User: My target is bacterial beta-phosphoglucomutase: MTINKTGGETCRLRGVVFDLDGVLVVTDRYHYQAWKELADDLGLPFDSKINHQLRGVSREESLQRIYGSRPLPPPEEFKAQCDRKNERYKELIRQMDENDVLEGAAELLIQLRDAGVKSAVASSSKNAREVVERTGLHRYIDFVADGNSITRAKPDPQVFLVACEGIGCRPCECVGVEDAEAGVEAIRRAGMVAVGVGAQAKDADCWVQTVGDLSVDLLRRLVERLPENRKNC

The starting design is this nanobody: EVQLVESGGGLVQAGGSLRLSCAASGSISERLISRWYRQAPGKQRELVASILFNGSTAYVDSVKGRFTISRDNAENTLYLQMNSLKPEDTAVYYCWDFPLDPSAEDYWGQGTQVTVSS

Computed backbone of the complex, before any changes:
């Protein structure tokens, strides 16, 4: 047992809660295809350079950027075009498989299972459960908190708290893993240790370039070491 | 008490290189996380690079491909190799260590000035 410098009881790692997109899986090619098909039908230019500029941008803002300086259609038609892209995207992700899993992600999940540490997904997507199943990750994931189970978006901690409850762990026993600033903030507000993956999540308690840089040993040490865990236990 | 002492800063022309060092004074446990931060005049301190106890590294986009963080366990020293320096890299650079020992405080260095002239 490790005692931190405040002399209180140590928390031990019992759970890890992962964001889905950008942490465990990549969905960019399906977004690209859905936008490309819509843009082609509308006679709008679209290529990989334009698509790269849409990362982290809402669907509505993305369509505005695709239009560029061209006049937008009336609001009702604009919404219909956004909905059309979304329905196509939902259709496309049905073809997802294990090749869409980020390098190192499955290996980490296997290590956690072998160490008796629970794993959950905390995703704003209403499609998260299908993605987890299609990619084969359901074999290692004990609970999925998705867009259907929340009313407040990140940086609100709700989705992470739902995930912790779902795996039967207190937030102070858990690490949250995110690739976005709002998600890192949600993890911290949940009272969990925050691990950031990639350039948009550097302001976390621990920051790595890829999910494959994580290990059970690292995550255990972070939970035992960081004072934030005890405030929420 | 352990203190971190940075060295290797100075004035350099754009396109040049510097190697910063951060040596621990006194006894220190193994490091769990080590980082370099920098603070330009009138700006907030920002993360530059990170290295974990297992050697894994991460860099902010503005320095990727130009800066390399490393550690020499035999010398108990953290390094930042800075190549292709730009005027925008001008700042006070700080090292930071987060020890493996849960009873130990994190440590900050005092900083070393890097000035890149055009």
């Amino acid at each position: 047992m490790t005692i931190n410098k405040t002399g209180g009881e140590t928390c031990r790692l019992r759970g890890v809660v992962f964001d889905l997109d950008g942490v465990l899986v990549v969905t960019d090619r399906y977004h690209y295809q859905a936008w490309k098909e819509l843009a082609d039908d509308l006679g709008l230019p679209f290529d990989s350079k334009i698509n790269h500029q849409l990362r982290g941008v809402s669907r509505e803002e993305s369509l505005q950027r695709i239009y560029g300086s061209r006049p937008l259609p009336p609001p009702e038609e604009f919404k219909a075009q956004c909905d059309r892209k979304n329905e196509r995207y939902k259709e496309l992700i049905r073809q997802m498989d294990e090749n869409d899993v980020l390098e190192g992600a499955a290996e980490l999940l296997i290590q956690l299972r072998d160490a008796g540490v629970k794993s959950a997904v905390a995703s704003s997507s209403k499609n998260a459960r299908e993605v987890v199943e299609r990619t084969g990750l359901h074999r290692y994931i004990d609970f999925v908190a998705d867009g259907n189970s929340i009313t407040r978006a990140k940086p609100d901690p709700q989705v992470f708290l739902v995930a912790c409850e779902g795996i039967g762990c207190r937030p102070c026993e858990c690490v949250g893993v995110e690739d976005a600033e709002a998600g890192v903030e949600a993890i911290r507000r949940a009272g969990m240790v925050a691990v950031g993956v990639g350039a948009q999540a550097k302001d976390a308690d621990c920051w790595v370039q890829t999910v494959g840089d994580l290990s059970v040993d690292l995550l255990r040490r972070l939970v035992e070491r960081l004072p934030e865990n005890r405030k929420n236990c | 008490e352990v203190q971190l002492v940075e060295s290797g800063g100075g004035l350099v022309q754009a396109g040049g290189s510097l190697r910063l060092s951060c040596a621990a004074s006194g006894s220190i446990s193994e490091r769990l996380i080590s980082r370099w931060y920098r603070q330009a005049p009138g700006k907030q301190r920002e993360l530059v690079a990170s290295i974990l106890f297992n050697g894994s590294t991460a860099y902010v986009d503005s320095v990727k491909g130009r800066f390399t963080i490393s550690r020499d366990n035999a010398e108990n020293t953290l390094y930042l190799q800075m190549n292709s320096l730009k005027p925008e890299d001008t700042a006070v650079y700080y090292c930071w260590d987060f020890p493996l020992d849960p009873s130990a405080e994190d440590y900050w260095g005092q900083g070393t000035q890097v000035t890149v002239s055009s």

How does it sit?

Model: It lies against a strand and helices near the target's C-terminus. With each chain numbered sequentially, not by an antibody scheme, binder Ile33, Arg35, Leu47, Leu52, Ala58, Tyr59 and Val60 line the target stretch from Lys202 to Gln209. Binder Leu32, Phe53 and Ser56 meet the helices, while CDR3 gathers around target Arg225. All structures and outcomes here come from computation, not from an assay.

User: What do the binder mutations Pro99→Ala and Glu105→Phe do?

Model: In CDR3, Pro99 hydrogen-bonds through its backbone to target Arg225, which Glu105 only grazes. Predicted binding is greatly reduced relative to the start, and the nanobody cannot be placed reliably. Losing proline's rigidity may loosen the loop, but the two effects cannot be separated.

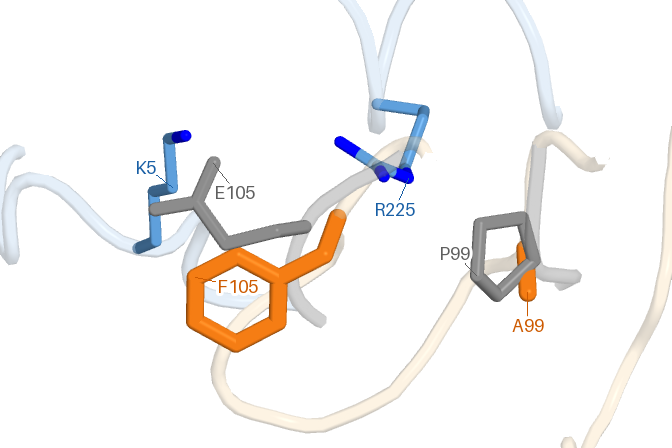
Pro99→Ala and Glu105→Phe are overlaid on the earlier pose, with old side chains gray, new ones orange, and target Lys5 and Arg225 blue. In every panel, a dashed line is a polar contact in that particular model; the text follows the consensus of the predictions, so the two can differ.

User: What about Ile33→Phe with Asp101→Thr?

Model: Ile33 in CDR1 rests on target Cys206, and Asp101 in CDR3 brushes target Arg225. This design badly underperforms the start in silico. No dependable pose emerges. An aromatic ring might crowd the strand, although the CDR3 mutation could also be responsible.

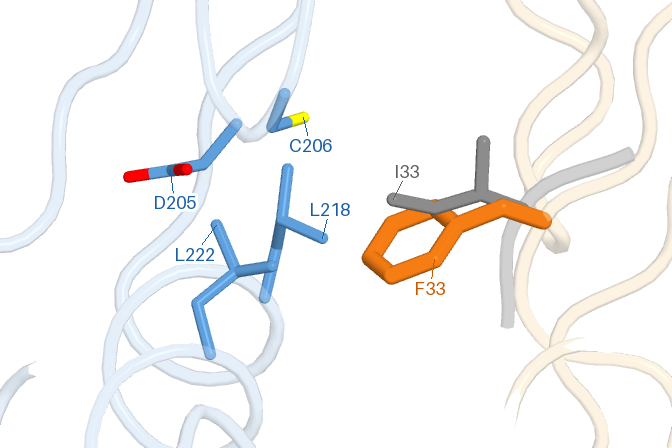
Ile33→Phe is overlaid on the earlier pose beside target Asp205, Cys206, Leu218 and Leu222.

User: And Leu32→Glu with Arg35→Leu?

Model: Both are in CDR1: Leu32 lies against target Arg221 and Leu222, and Arg35 hydrogen-bonds to the backbone of target Asp205. The calculation strongly disfavors the pair, so the start remains the best design so far. The pose becomes uncertain. Putting charge on a greasy patch and removing a hydrogen-bond donor are both plausible costs.

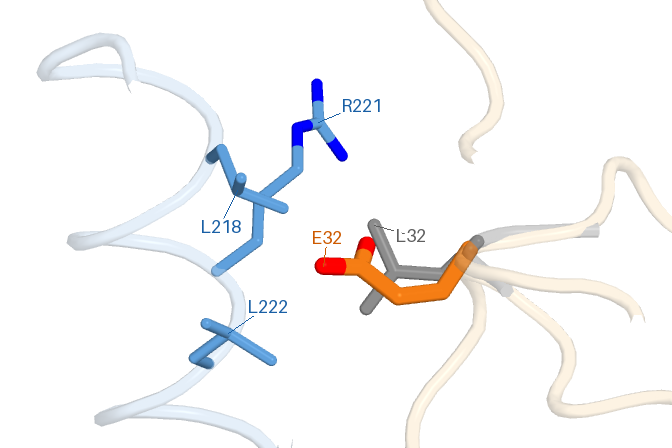
Leu32→Glu is superimposed on the earlier pose with target Leu218, Arg221 and Leu222.

User: How does Ser56→Lys fare?

Model: Ser56 in CDR2 touches target Asp213. Predicted binding is much stronger, making this the best design so far. Lysine keeps the contact and adds a salt bridge, probably because its reach and charge suit that carboxylate. Binder Phe98 loses touch with target Leu226, but Lys56 is carried forward.

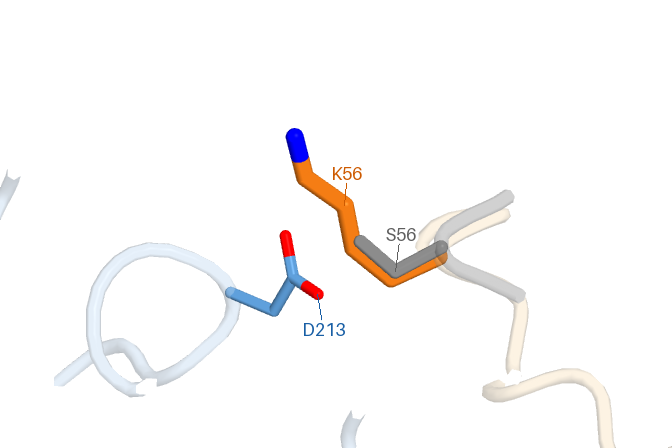
Ser56→Lys is shown beside target Asp213.

User: Building on that, what about Leu52→Pro and Phe98→Pro?

Model: Leu52 in CDR2 contacts target Cys206 and Leu218, and Phe98 in CDR3 leans on target Arg225. The modelled interaction gets far weaker, with no trustworthy pose. Proline restricts the backbone and offers less packing surface, so either mutation could disturb its loop.

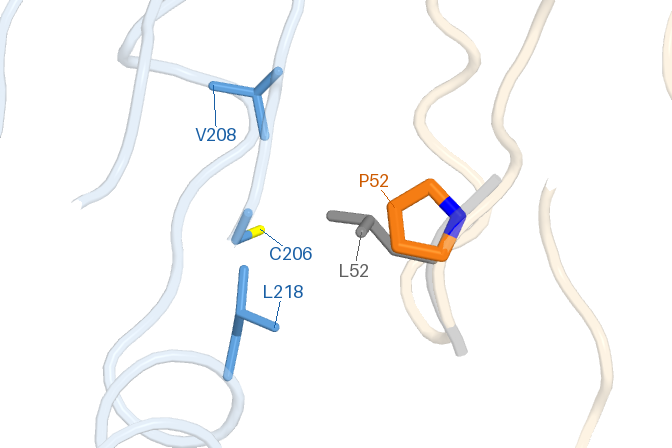
Leu52→Pro is overlaid on the earlier pose near target Cys206, Val208 and Leu218.

User: What happens with Pro102→Glu?

Model: Binder Pro102 sits against target Arg225 and hydrogen-bonds to it through the backbone. Predicted binding is sharply reduced compared with the Lys56 design. Glutamate finds no lasting target contact, despite having the opposite charge to arginine. The proline's shape probably helps hold CDR3 in place.

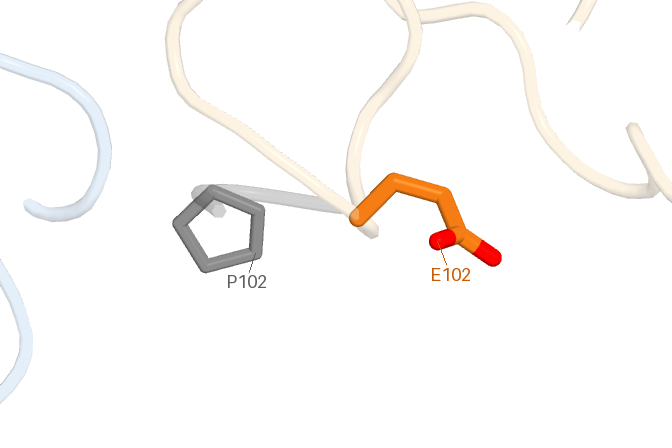
Pro102→Glu is shown with the old binder laid onto the new pose, and no target residue near enough to draw.

User: And Phe98→Glu?

Model: This replaces the binder ring lying on target Arg225. The design falls far below the best design so far in silico, and its placement is unreliable. This position seems to need nonpolar packing against the arginine more than an opposite charge.

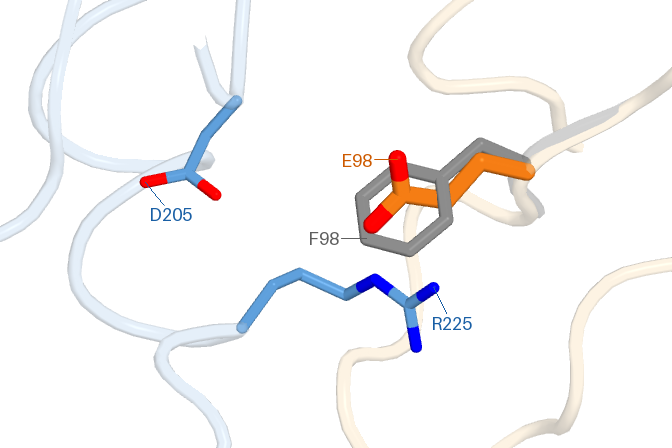
Phe98→Glu is superimposed on the earlier pose beside target Asp205 and Arg225.

User: What about Phe98→Leu with Ser103→Asp?

Model: Binder Phe98 contacts target Arg225, while Ser103 hardly reaches it. Predicted binding is improved, and both mutations join Lys56 in the best design so far. Leu98 still rests on the arginine, so that contact needs no aromatic ring, and Asp103 meets target Lys5. Charge attraction there may help, though neither mutation can be credited alone.

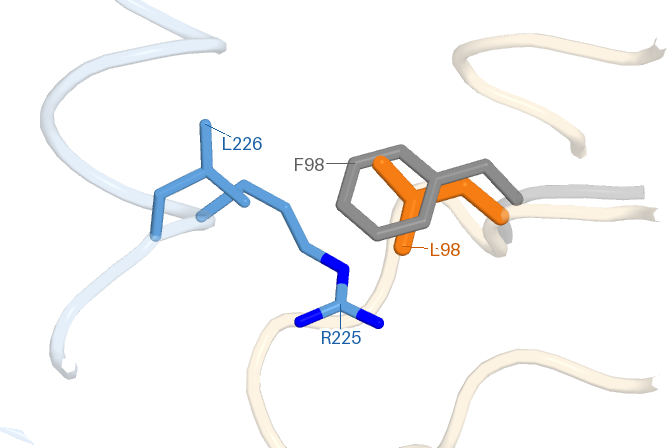
Phe98→Leu appears with target Arg225 and Leu226.

User: How do Lys56→Arg and Leu100→Phe compare?

Model: Binder Lys56 forms the salt bridge to target Asp213, and Leu100 in CDR3 lies against target Arg221. This design is heavily disfavored by the calculation. Both new residues keep those contacts, but binder Pro102 loses its backbone hydrogen bond to target Arg225. The bulkier ring may nudge CDR3, although the pair leaves the cause open.

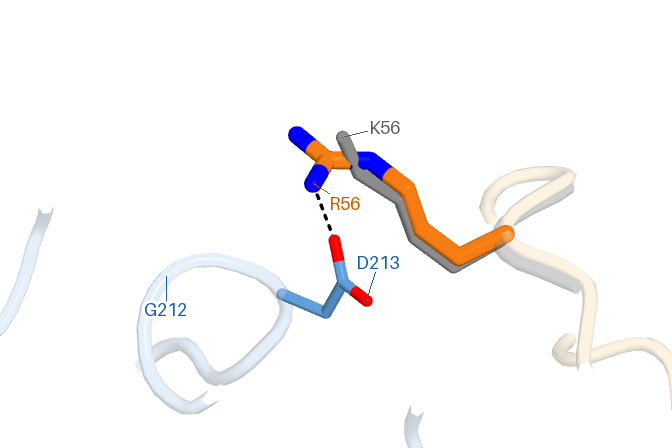
Lys56→Arg is drawn with target Gly212 and Asp213.

User: What does Ala104→Leu do?

Model: Ala104 in CDR3 uses its backbone to hydrogen-bond with target Arg225. Predicted binding is essentially unchanged, so alanine stays. Leucine preserves that bond, which may explain the tolerance. Binder Asp101 and Pro102 lose their backbone bonds to the same arginine, and the contacts do not explain why this costs so little.

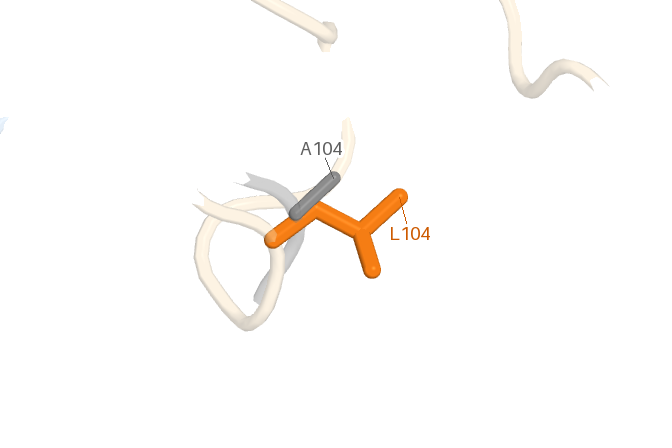
Ala104→Leu is shown with no target residue close enough to draw.

User: And Thr57→Val?

Model: Thr57 in CDR2 only skims target Gln209 and Asp213. The modelled interaction stays about the same, and threonine is retained. Valine just brushes target Gln209. The side chains are similar in shape, and the hydroxyl apparently contributes little.

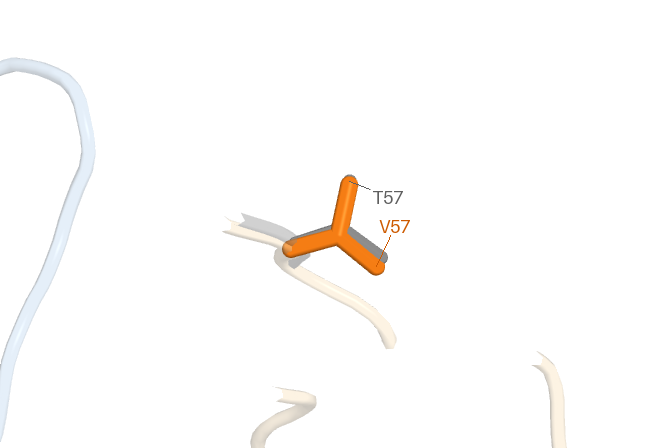
Thr57→Val appears without target residues, none being within drawing range.

User: What about Ser50→Tyr?

Model: Ser50 in CDR2 sits against target Trp207. Predicted binding is much weaker than for the best design so far. Tyrosine contacts target Trp207, Val208, Gln209 and Asp213, hydrogen-bonding to Asp213 and the Gln209 backbone, but the pose shifts. Binder Arg35 trades the backbone of target Asp205 for that of Trp207, while binder Ile33 and Leu47 lose target Cys206 and Lys202, respectively. The large ring probably displaces a better arrangement, outweighing the new contacts.

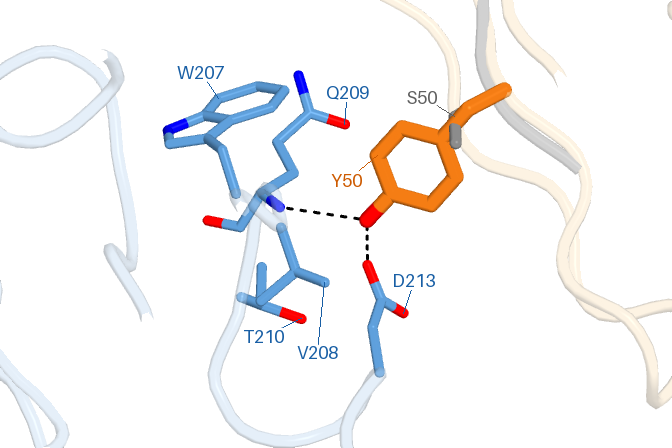
Ser50→Tyr is shown with the old binder laid onto the new pose, beside target Trp207, Val208, Gln209, Thr210 and Asp213.

User: How about Ile33→Val with Tyr59→Leu?

Model: Binder Ile33 touches target Cys206, and the backbone of Tyr59 in CDR2 hydrogen-bonds to target Gln209. In silico, the pair underperforms by a wide margin. Leu59 keeps the bond, but Val33 has no stable target contact, while binder Phe53 gains one with target Asp217. Valine may be too short, though losing the tyrosine ring could matter too.

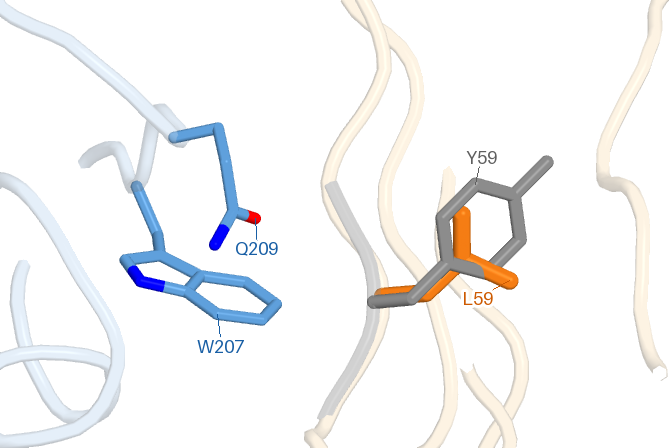
Tyr59→Leu is drawn beside target Trp207 and Gln209.

User: What does Lys56→Arg do alone?

Model: Binder Lys56 again starts out paired with target Asp213. Predicted binding is reduced, so lysine stays. Arginine makes the same salt bridge, leaving the difference unexplained by contacts. The drop is smaller than when Leu100→Phe accompanies it, suggesting that the phenylalanine carries its own cost.

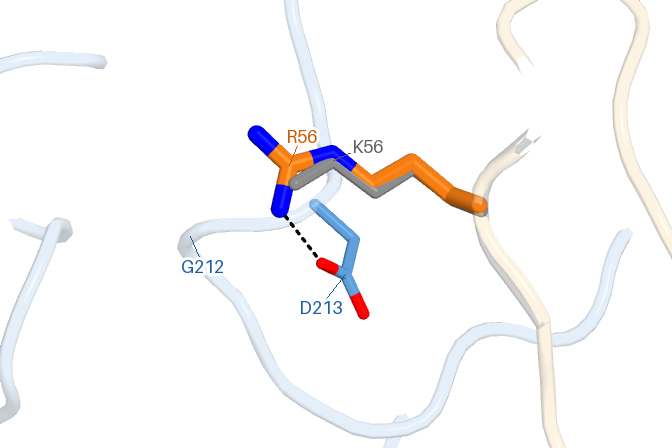
The single mutation Lys56→Arg appears with target Gly212 and Asp213.

User: And Asn54→Asp with Glu105→Gly?

Model: Both are peripheral: Asn54 in CDR2 grazes target Asp213, and Glu105 in CDR3 grazes target Arg225. The calculation favors this design over the best design so far, and both mutations are kept. Asp54 lightly touches target Ser215, and Gly105 stays at the edge of target Arg225. Binder Leu32 and Phe53 gain contacts with target Leu222 and Asp217, respectively, while binder Lys56 loses its salt bridge and Pro102 its backbone bond. Closer packing on the helix may compensate, but neither mutation's share is known.

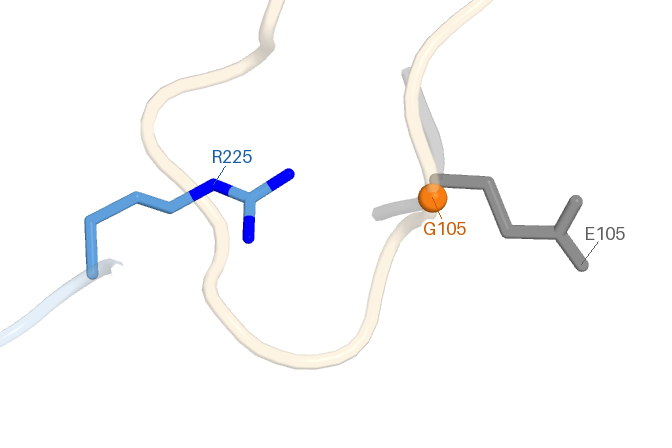
Glu105→Gly is shown next to target Arg225.

User: Which design is best overall?

Model: The one combining Asn54→Asp, Ser56→Lys, Phe98→Leu, Ser103→Asp and Glu105→Gly. Its predicted binding is far stronger than the start's, and its interface is modelled with confidence.

Its sequence is: EVQLVESGGGLVQAGGSLRLSCAASGSISERLISRWYRQAPGKQRELVASILFDGKTAYVDSVKGRFTISRDNAENTLYLQMNSLKPEDTAVYYCWDLPLDPDAGDYWGQGTQVTVSS

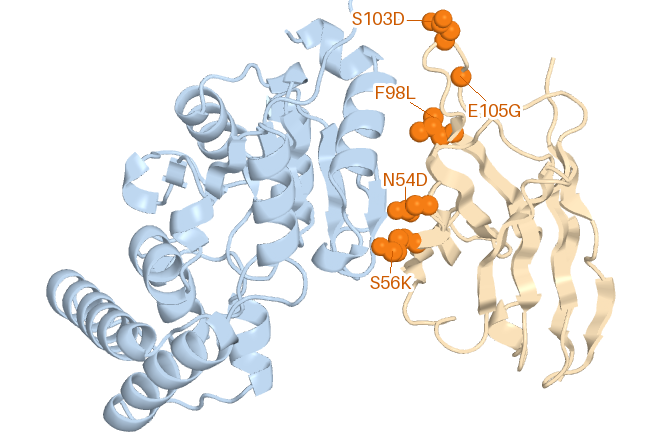
The whole complex has the target pale blue and the binder pale orange, with side chains that differ from the start as orange spheres.

User: What does this target want from a binder?

Model: The predictions favor nonpolar packing from binder Leu32, Ile33, Leu52 and Phe53 over target Cys206, Leu218, Arg221 and Leu222. Along the strand, they favor binder Leu47 and the small Ser50 and Ala58 against target Trp207, flanked by hydrogen bonds from binder Arg35 and the Tyr59 backbone. Facing target Asp213, lysine is preferred to serine or arginine at binder position 56, even though its salt bridge does not persist.

Around target Arg225, they favor a CDR3 that offers backbone hydrogen bonds, keeps its prolines and has leucine or phenylalanine at position 98, with Leu100 on target Arg221. Binder positions 57 and 104 tolerate the nonpolar replacements tried. The predictions argue against glutamate at 98 or 102, however attractive the nearby arginine looks, and against a bulky residue at 50 that adds contacts while shifting the pose.